Mutating a minibinder against a HicB family antitoxin

The target was a HicB family antitoxin from a bacterial toxin-antitoxin system.

Target sequence: MSEFRPEISHYTYRVTWSADDQEFVATCAEFPSLSWLATSQIEALQGLQEMLREVIADMAEQELAIHAAEEGMSLNQYVLRKLSAA

Starting binder: SLSKEESLEILRKIAEKYNGDLEKAIDDLFEAFKKYDFSISALEIAEELAPELKSPKARSVFFRIVYAFLKGGDFKENPELAKEKKEEFKKELQ

The predicted pose of the binder on its target:
Amino acid sequence: MSEFRPEISHYTYRVTWSADDQEFVATCAEFPSLSWLATSQIEALQGLQEMLREVIADMAEQELAIHAAEEGMSLNQYVLRKLSAA
Amino acid sequence: SLSKEESLEILRKIAEKYNGDLEKAIDDLFEAFKKYDFSISALEIAEELAPELKSPKARSVFFRIVYAFLKGGDFKENPELAKEKKEEFKKELQ
């Protein structure tokens, strides 16, 4: 189900102007500790989204690697085993 | 290399020591990453430092530093590049 890891295009974004920083600040509700600043609204949003893609990919890979290690398998072996059992 | 708990303690103390003075904390952060091998994710570091970081820019800069060290590693192998990026990050916080 996609609700567990929804596409980042479905996230709730906010872009605000920081007068002190003279830049736009992109944030999202789903990862409140992350932000990206840029001189335009679009660049701030895109920068945040690119960062989110990397962070989410790292989290997913880490979760799969933990599960594979619990079974004594490489990541590839674990993924193939789970697909075959389905 | 440091345990996850040791990594968290070092990084949190860096932020707390300076009461959120991020420019001084950037110096300490770069030195810590040169000195230690951390066993902790960049997102977890950002979450632990969020209470000590007062602005979105401060959070963004800290995350970008820790992500660069933990993901790419170029800063550890290129001291001159690390020096240039450290000064860029400090300038962003002024």

All structures and effects on binding described here came from computer prediction, not from laboratory tests.

1. The first mutant was p.Lys57Asp. Binder Lys57 had rested against the target's Asp21 and Leu37 and formed a salt bridge with its Glu23. The predicted effect on affinity was detrimental, and the starting design remained the template. The mutant could not be placed on the target with confidence. Putting a negative charge beside two acidic residues probably turned attraction into repulsion.

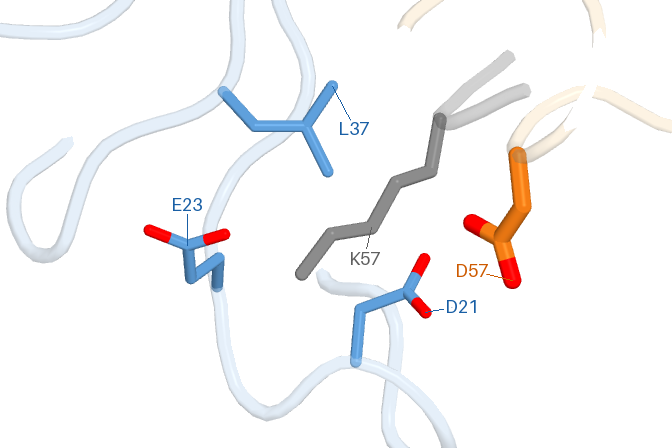
The p.Lys57Asp mutant overlaid on the template's pose, with the old side chain gray, the new one orange and target Asp21, Glu23 and Leu37 blue. These views use one predicted model apiece and draw its polar contacts as dashes; the text counts only contacts that most of the models share.

2. In p.Ala50Pro/p.Arg59Glu, both original residues had only grazed the target, Ala50 at its Ser33 and Arg59 at its Ser35. The pair seemed unfavorable to predicted binding and was dropped. No reliable pose emerged. Proline may have distorted the binder's third helix, or the charge reversal may have been costly, but the two could not be separated.

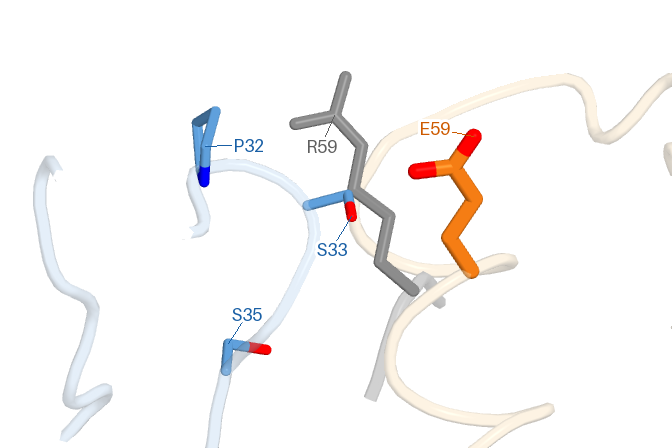
The p.Arg59Glu mutation with target Pro32, Ser33 and Ser35.

3. Next came p.Tyr67Arg, in the binder's fourth helix, where the tyrosine had lain against target Glu54 and Val55. This mutant's modelled grip was tighter than before, and it became the template. Arg67 still leaned on Glu54 and formed salt bridges with both it and target Asp58. A positive side chain apparently suited this acidic stretch of helix better than a neutral ring.

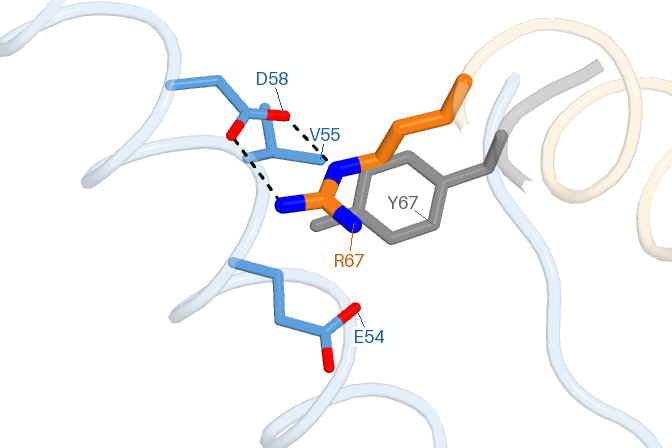
The p.Tyr67Arg mutation with target Glu54, Val55 and Asp58.

4. The mutation p.Leu43Ile altered a third-helix residue that had nestled against target Phe31 and Leu34. It seemed not to matter for predicted binding, so leucine stayed. Ile43 kept those contacts and reached target Val55, while binder Ala50 settled against target Ser33. This hydrophobic patch appeared to accept either isomer.

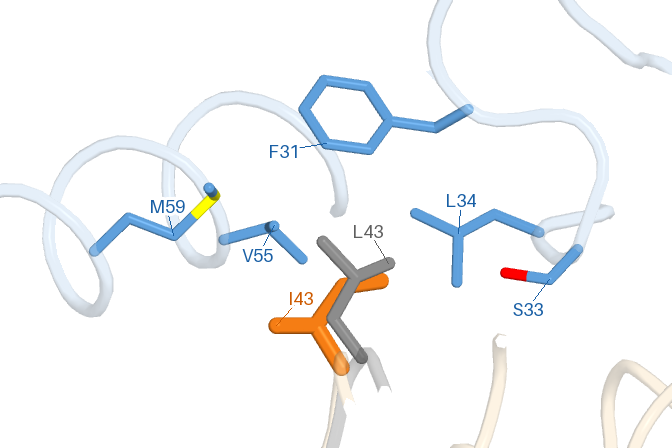
The p.Leu43Ile mutation with target Phe31, Leu34 and Val55.

5. In p.Glu47Arg/p.Val61Ile, the binder's Glu47 had just brushed target Ser33, and its Val61 had made no lasting contact with the target. The computed effect on affinity was strongly detrimental, and the template stood. The mutant had no trustworthy pose, and such sparse original contacts did not explain why.

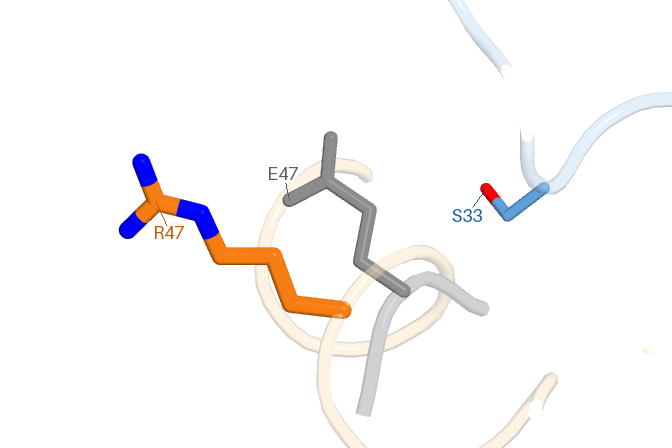
The p.Glu47Arg mutation near target Ser33, with the mutant overlaid on the template's pose.

6. The mutant p.Pro56Tyr/p.Phe63Tyr changed the fourth helix. Pro56 had touched target Val25 and made a backbone hydrogen bond to target Ser35, while Phe63 had sat against target Leu34, Met51 and Val55. The pair appeared favorable to predicted binding and was carried forward. Tyr63 kept the same partners, and Tyr56 added target Thr27 and Leu37 to the proline's. Wider coverage of the target's strands was a plausible reason, though neither mutation was tested alone.

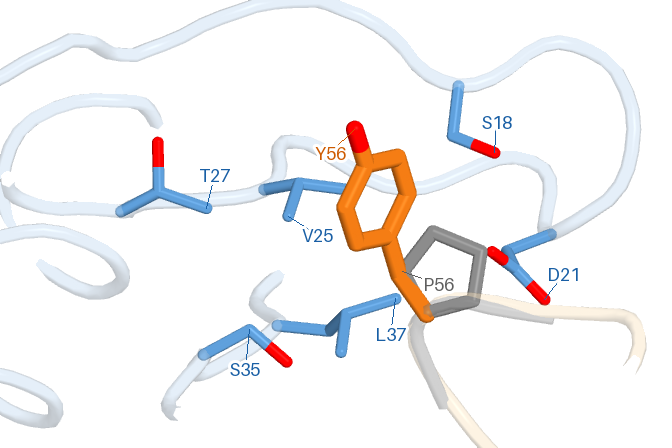
The p.Pro56Tyr mutation with target Val25, Thr27, Ser35 and Leu37.

7. In p.Phe33Leu/p.Ala46Ser, Phe33 of the binder's second helix had no regular target contact, and Ala46 of its third barely reached target Ser33. The predicted hold on the target tightened, making this the new template. Binder Leu33 stayed off the interface, while Ser46 hydrogen-bonded to target Ser33. A small hydroxyl side chain fitted that polar loop residue, although an indirect contribution from Leu33 remained possible.

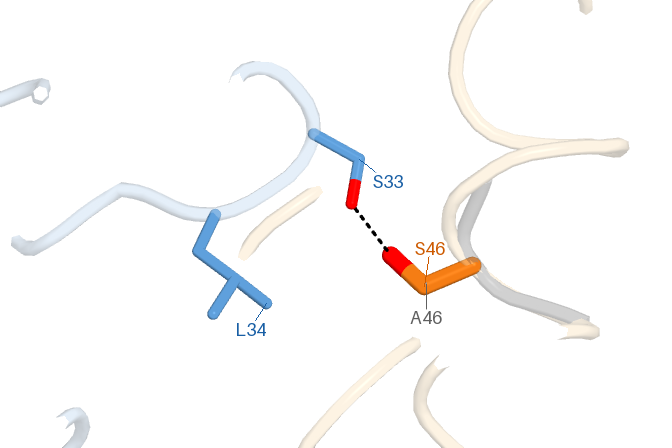
The p.Ala46Ser mutation with target Ser33 and Leu34.

8. The mutant p.Lys57His/p.Lys71Pro replaced two lysines. Lys57 had paired with target Glu23 and touched target Leu37, and Lys71, in a loop, had paired with target Asp58 and Glu61. The change seemed to hurt modelled binding badly and was discarded. His57 lay against target Asp21 and Leu37 without a salt bridge, Pro71 made no lasting contact, and binder Arg64 lost target Met51. Removing positive charge opposite both acidic patches was the likely cause.

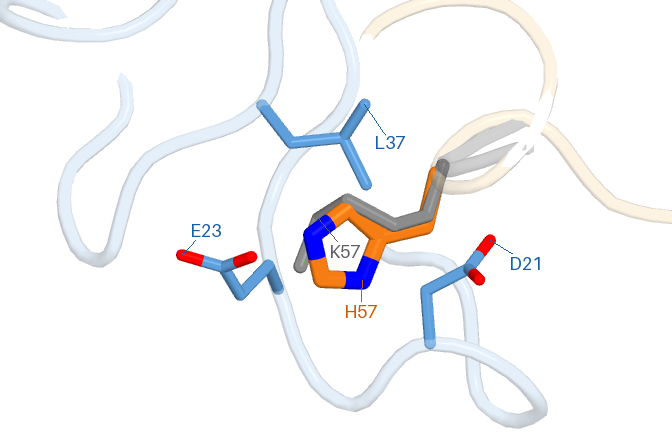
The p.Lys57His mutation with target Asp21, Glu23 and Leu37.

9. In p.Tyr56Trp/p.Tyr63Phe, Tyr56 had covered target Val25, Thr27 and Leu37, with backbone hydrogen bonds to target Asp21 and Ser35. Tyr63 had met target Leu34, Met51 and Val55. Essentially no effect on affinity was expected, and both tyrosines stayed. Trp56 covered the same surface, though it now touched Ser35 without a hydrogen bond, and Phe63 kept the tyrosine's partners. Both sites seemed to tolerate another aromatic ring.

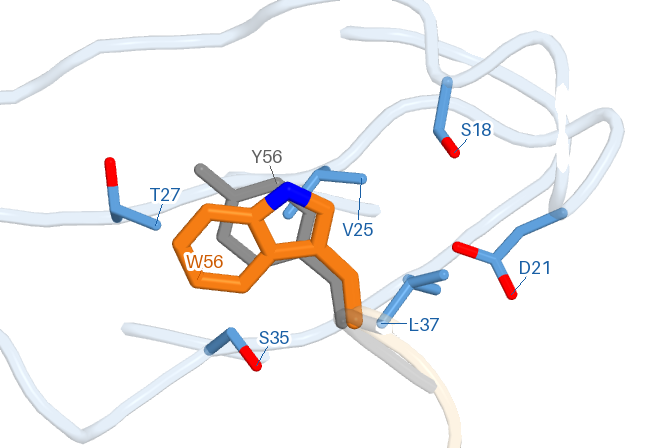
The p.Tyr56Trp mutation with target Asp21, Val25, Thr27, Ser35 and Leu37.

10. With p.Glu47Asn, the original glutamate had only skimmed target Phe31 and Ser33. The mutation seemed inconsequential for predicted binding and was not kept. Asn47 hydrogen-bonded to target Ser33, while binder Ala50 lost touch with that residue. A hydrogen bond at the rim may gain little, since water can satisfy the same groups.

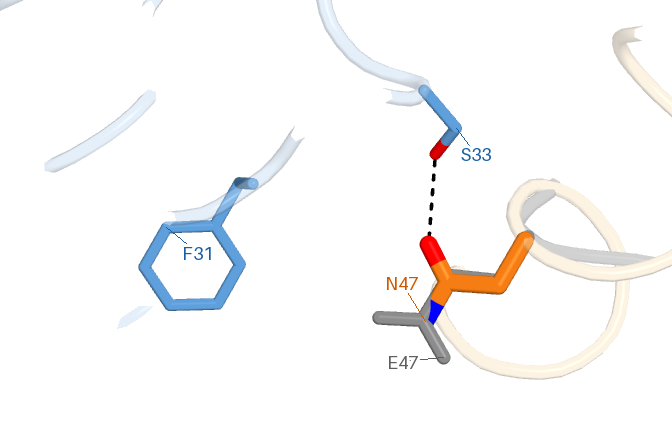
The p.Glu47Asn mutation with target Phe31 and Ser33.

11. In p.Lys57Arg/p.Ser60Tyr, Lys57 had engaged target Glu23 and Leu37, and Ser60 had hydrogen-bonded to the backbone of target Ser35. The computed grip was much looser than before, so the template was retained. Arg57 formed salt bridges with target Asp21 and Glu23, and Tyr60 pressed against target Trp36, Leu37 and Met51. However, the bond from position 60 to Ser35 vanished, binder Tyr56 lost Leu37, and binder Arg64 lost Trp36 and Met51. The new ring may have displaced its neighbors, though the arginine could have shared the blame.

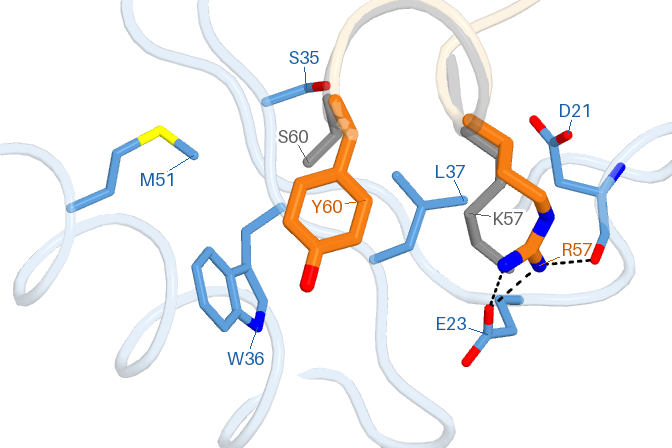
The p.Lys57Arg/p.Ser60Tyr mutations with target Asp21, Glu23, Ser35, Trp36, Leu37 and Met51.

12. The mutant p.Tyr56Arg/p.Tyr63Phe again replaced the tyrosine lying across target Val25, Thr27 and Leu37 and the one facing target Leu34, Met51 and Val55. It seemed to harm predicted binding severely and was set aside. Phe63 kept its contacts, but Arg56 touched only Val25 and lacked the backbone bonds to target Asp21 and Ser35. Since the ninth mutant also carried Phe63, the difference pointed to Arg56, whose charge was probably a poor match for this largely nonpolar surface.

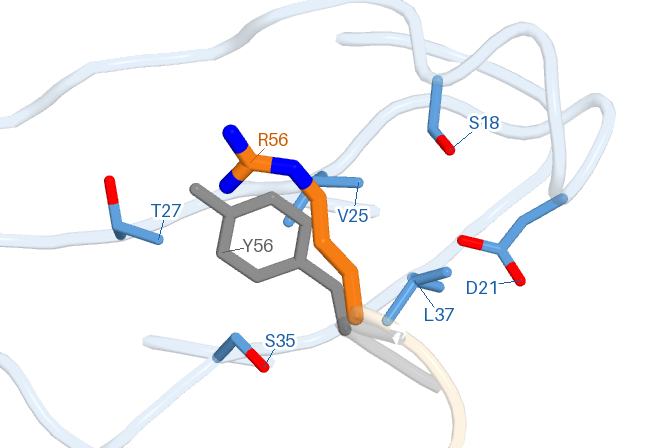
The p.Tyr56Arg mutation with target Asp21, Val25, Thr27, Ser35 and Leu37.

13. In p.Leu53Phe/p.Ser60Asn, the binder's loop residue Leu53 had no persistent target contact, and its Ser60 had bonded to the backbone of target Ser35. The modelled effect on affinity was beneficial, and the pair joined the template. Phe53 stayed off the interface, while Asn60 kept the bond and also touched target Leu37. Binder Leu43 gained target Val55 and binder Lys57 a backbone bond to target Asp21, although binder Tyr56 lost target Thr27 and its bond to Ser35. Asparagine may have added packing without sacrificing the polar link, but its share of the gain was not isolated.

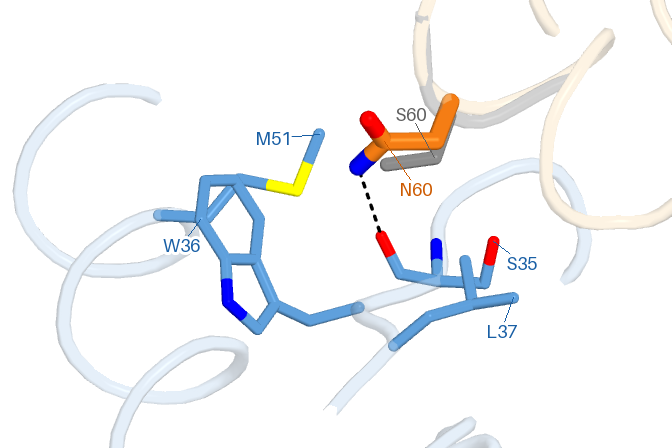
The p.Ser60Asn mutation with target Ser35, Trp36 and Leu37.

14. Before p.Tyr56Met/p.Tyr63Glu, Tyr56 had contacted target Asp21, Val25 and Leu37, and Tyr63 had rested on target Leu34 and Met51. The pair looked unfavorable to computed binding and was not adopted. Met56 preserved the tyrosine's contacts, but Glu63 lost Met51, and binder Ser46 lost its bond to target Ser33. A carboxylate in a hydrophobic patch was the likelier culprit, though Met56 could also have contributed.

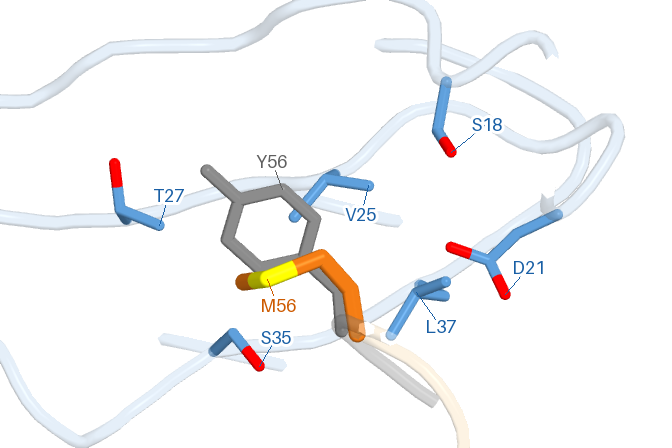
The p.Tyr56Met mutation with target Asp21, Val25 and Leu37.

15. In p.Lys57Leu/p.Asn60Phe, Lys57 had a backbone bond to target Asp21 and a salt bridge to target Glu23, while Asn60 had engaged target Ser35 and Leu37. The predicted grip loosened greatly, leaving the template unchanged. Leu57 kept its backbone bond but lost the salt bridge. Phe60 lay against target Trp36, Leu37 and Met51 with no bond to Ser35. Extra hydrophobic contact apparently could not replace the lost polar interactions.

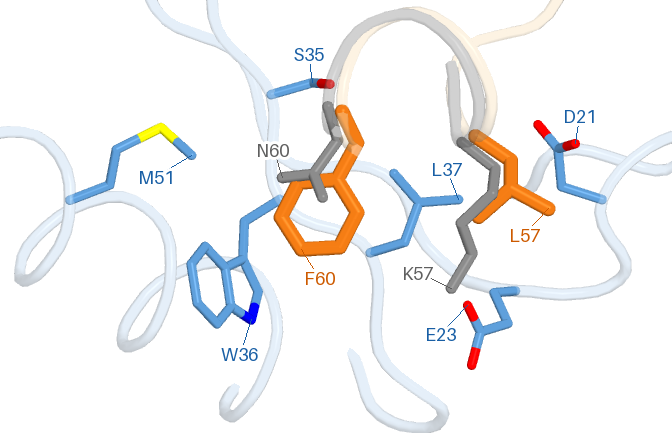
The p.Lys57Leu/p.Asn60Phe mutations with target Asp21, Glu23, Ser35, Trp36, Leu37 and Met51.

16. The mutation p.Glu47Ser shortened the binder side chain that had brushed target Phe31 and Ser33. It seemed to make little difference to modelled binding, and glutamate stayed. Ser47 only grazed target Ser33. Like the asparagine mutant, it suggested that this position contributed little when it held a modest polar residue.

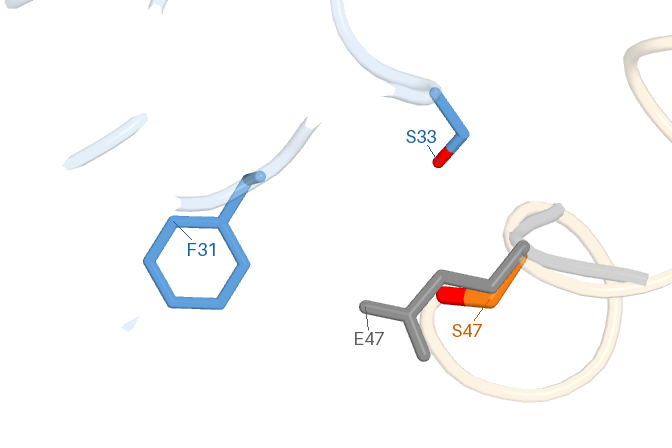
The p.Glu47Ser mutation with target Phe31 and Ser33.

17. The mutant p.Tyr56Pro/p.Asn60Ser restored two starting residues. Tyr56 had contacted target Asp21, Val25 and Leu37, and Asn60 target Ser35 and Leu37. The expected effect on affinity was detrimental, so the template held. Pro56 still touched Val25 and Leu37, but its backbone bond went to Ser35 instead of Asp21. Ser60 kept its hydrogen bond and lost Leu37. The smaller pair probably filled this surface less well, despite new contacts elsewhere.

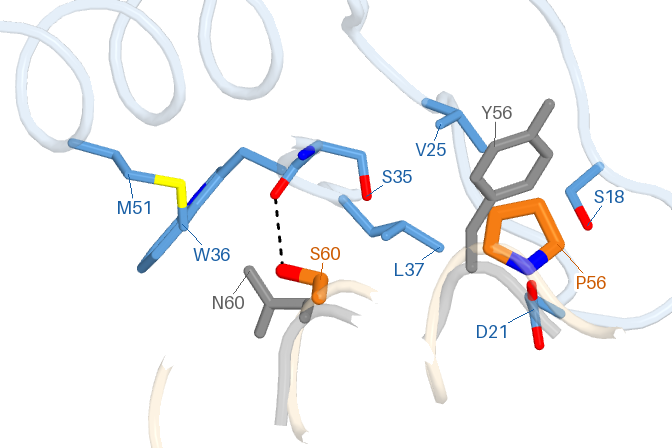
The p.Tyr56Pro/p.Asn60Ser mutations with target Asp21, Val25, Ser35 and Leu37.

18. With p.Tyr63Leu, the original ring had sat on target Leu34 and Met51. The mutation appeared unfavorable to predicted binding and was left behind. Leu63 touched Met51 and target Val55 but not Leu34. Binder Ser39 and Ser41 reached target Gln62 and Met59, respectively, while binder Tyr56 and Lys57 lost their backbone bonds to target Asp21. The binder seemed to have shifted, suggesting that an aromatic ring here helped seat it.

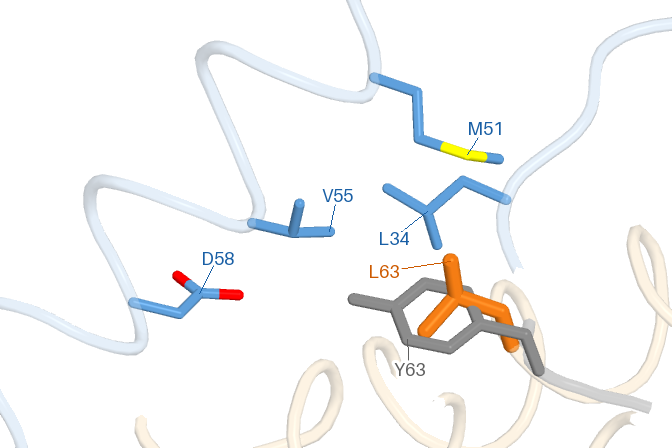
The p.Tyr63Leu mutation with target Leu34, Met51 and Val55.

19. In p.Leu43Trp/p.Asn60Tyr, Leu43 had fitted among target Phe31, Leu34, Val55 and Met59, and Asn60 had engaged target Ser35 and Leu37. The modelled grip was far looser than before, and the mutant was discarded. Trp43 retained only Val55 and Met59, and Tyr60 touched Leu37 and target Trp36 without bonding to Ser35. Binder Ser46 and Tyr56 also lost their hydrogen bonds. Either large ring, or both, may have kept the surfaces from closing properly.

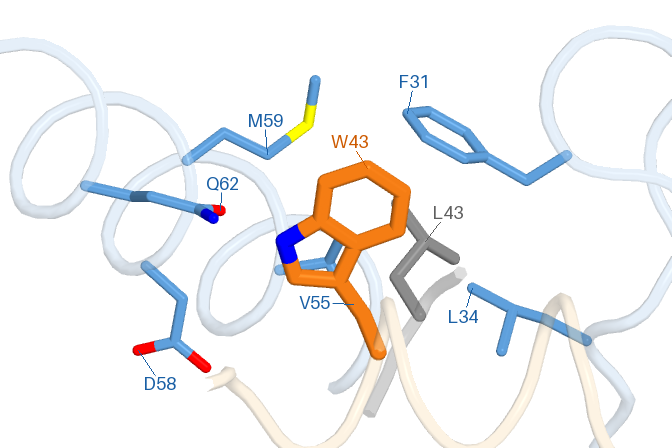
The p.Leu43Trp mutation with target Phe31, Leu34, Val55 and Met59.

The best design was the thirteenth mutant, which carried p.Phe33Leu/p.Ala46Ser/p.Leu53Phe/p.Pro56Tyr/p.Ser60Asn/p.Phe63Tyr/p.Tyr67Arg. It was predicted to bind far better than the starting design, with a confidently modelled interface.

Final binder: SLSKEESLEILRKIAEKYNGDLEKAIDDLFEALKKYDFSISALEISEELAPEFKSYKARNVFYRIVRAFLKGGDFKENPELAKEKKEEFKKELQ

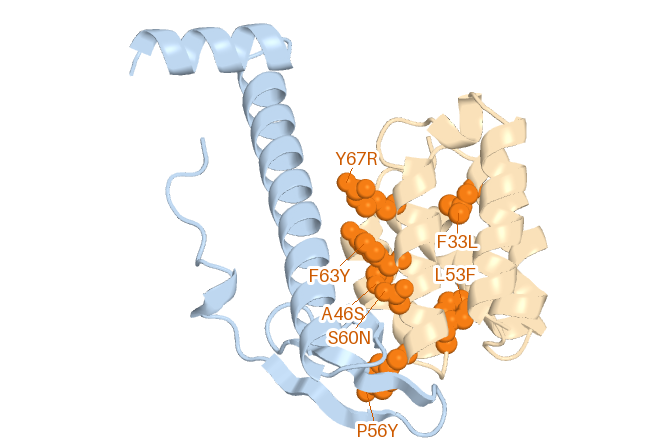
The final complex, with the target pale blue, the binder pale orange and side chains that differ from the start as orange spheres.

The predictions favored a hydrophobic center flanked by positive charge. At the center, they preferred leucine or isoleucine at binder position 43, against target Phe31, Leu34 and Val55, and an aromatic ring at 63, against target Leu34 and Met51. Tyrosine or tryptophan at binder position 56 covered target Val25 and Leu37, and binder Arg64 lay against target Trp36. On the flanks, binder Lys57 paired with target Glu23, binder Arg67 with the region of target Glu54 and Asp58, and binder Lys71 with target Asp58 and Glu61. Compact hydrogen-bonding residues completed the favored interface, with binder Ser46 meeting target Ser33 and binder Asn60 the backbone of target Ser35.

Among binder positions, the predictions argued most directly against aspartate at 57, arginine at 56 and leucine at 63. Aromatic rings at 60, tryptophan at 43, glutamate at 63, arginine at 47 and proline at 50 or 71 also looked worth avoiding, though each was only tried alongside another mutation. Added contacts tended not to help predicted binding when they came at the expense of existing salt bridges and backbone hydrogen bonds.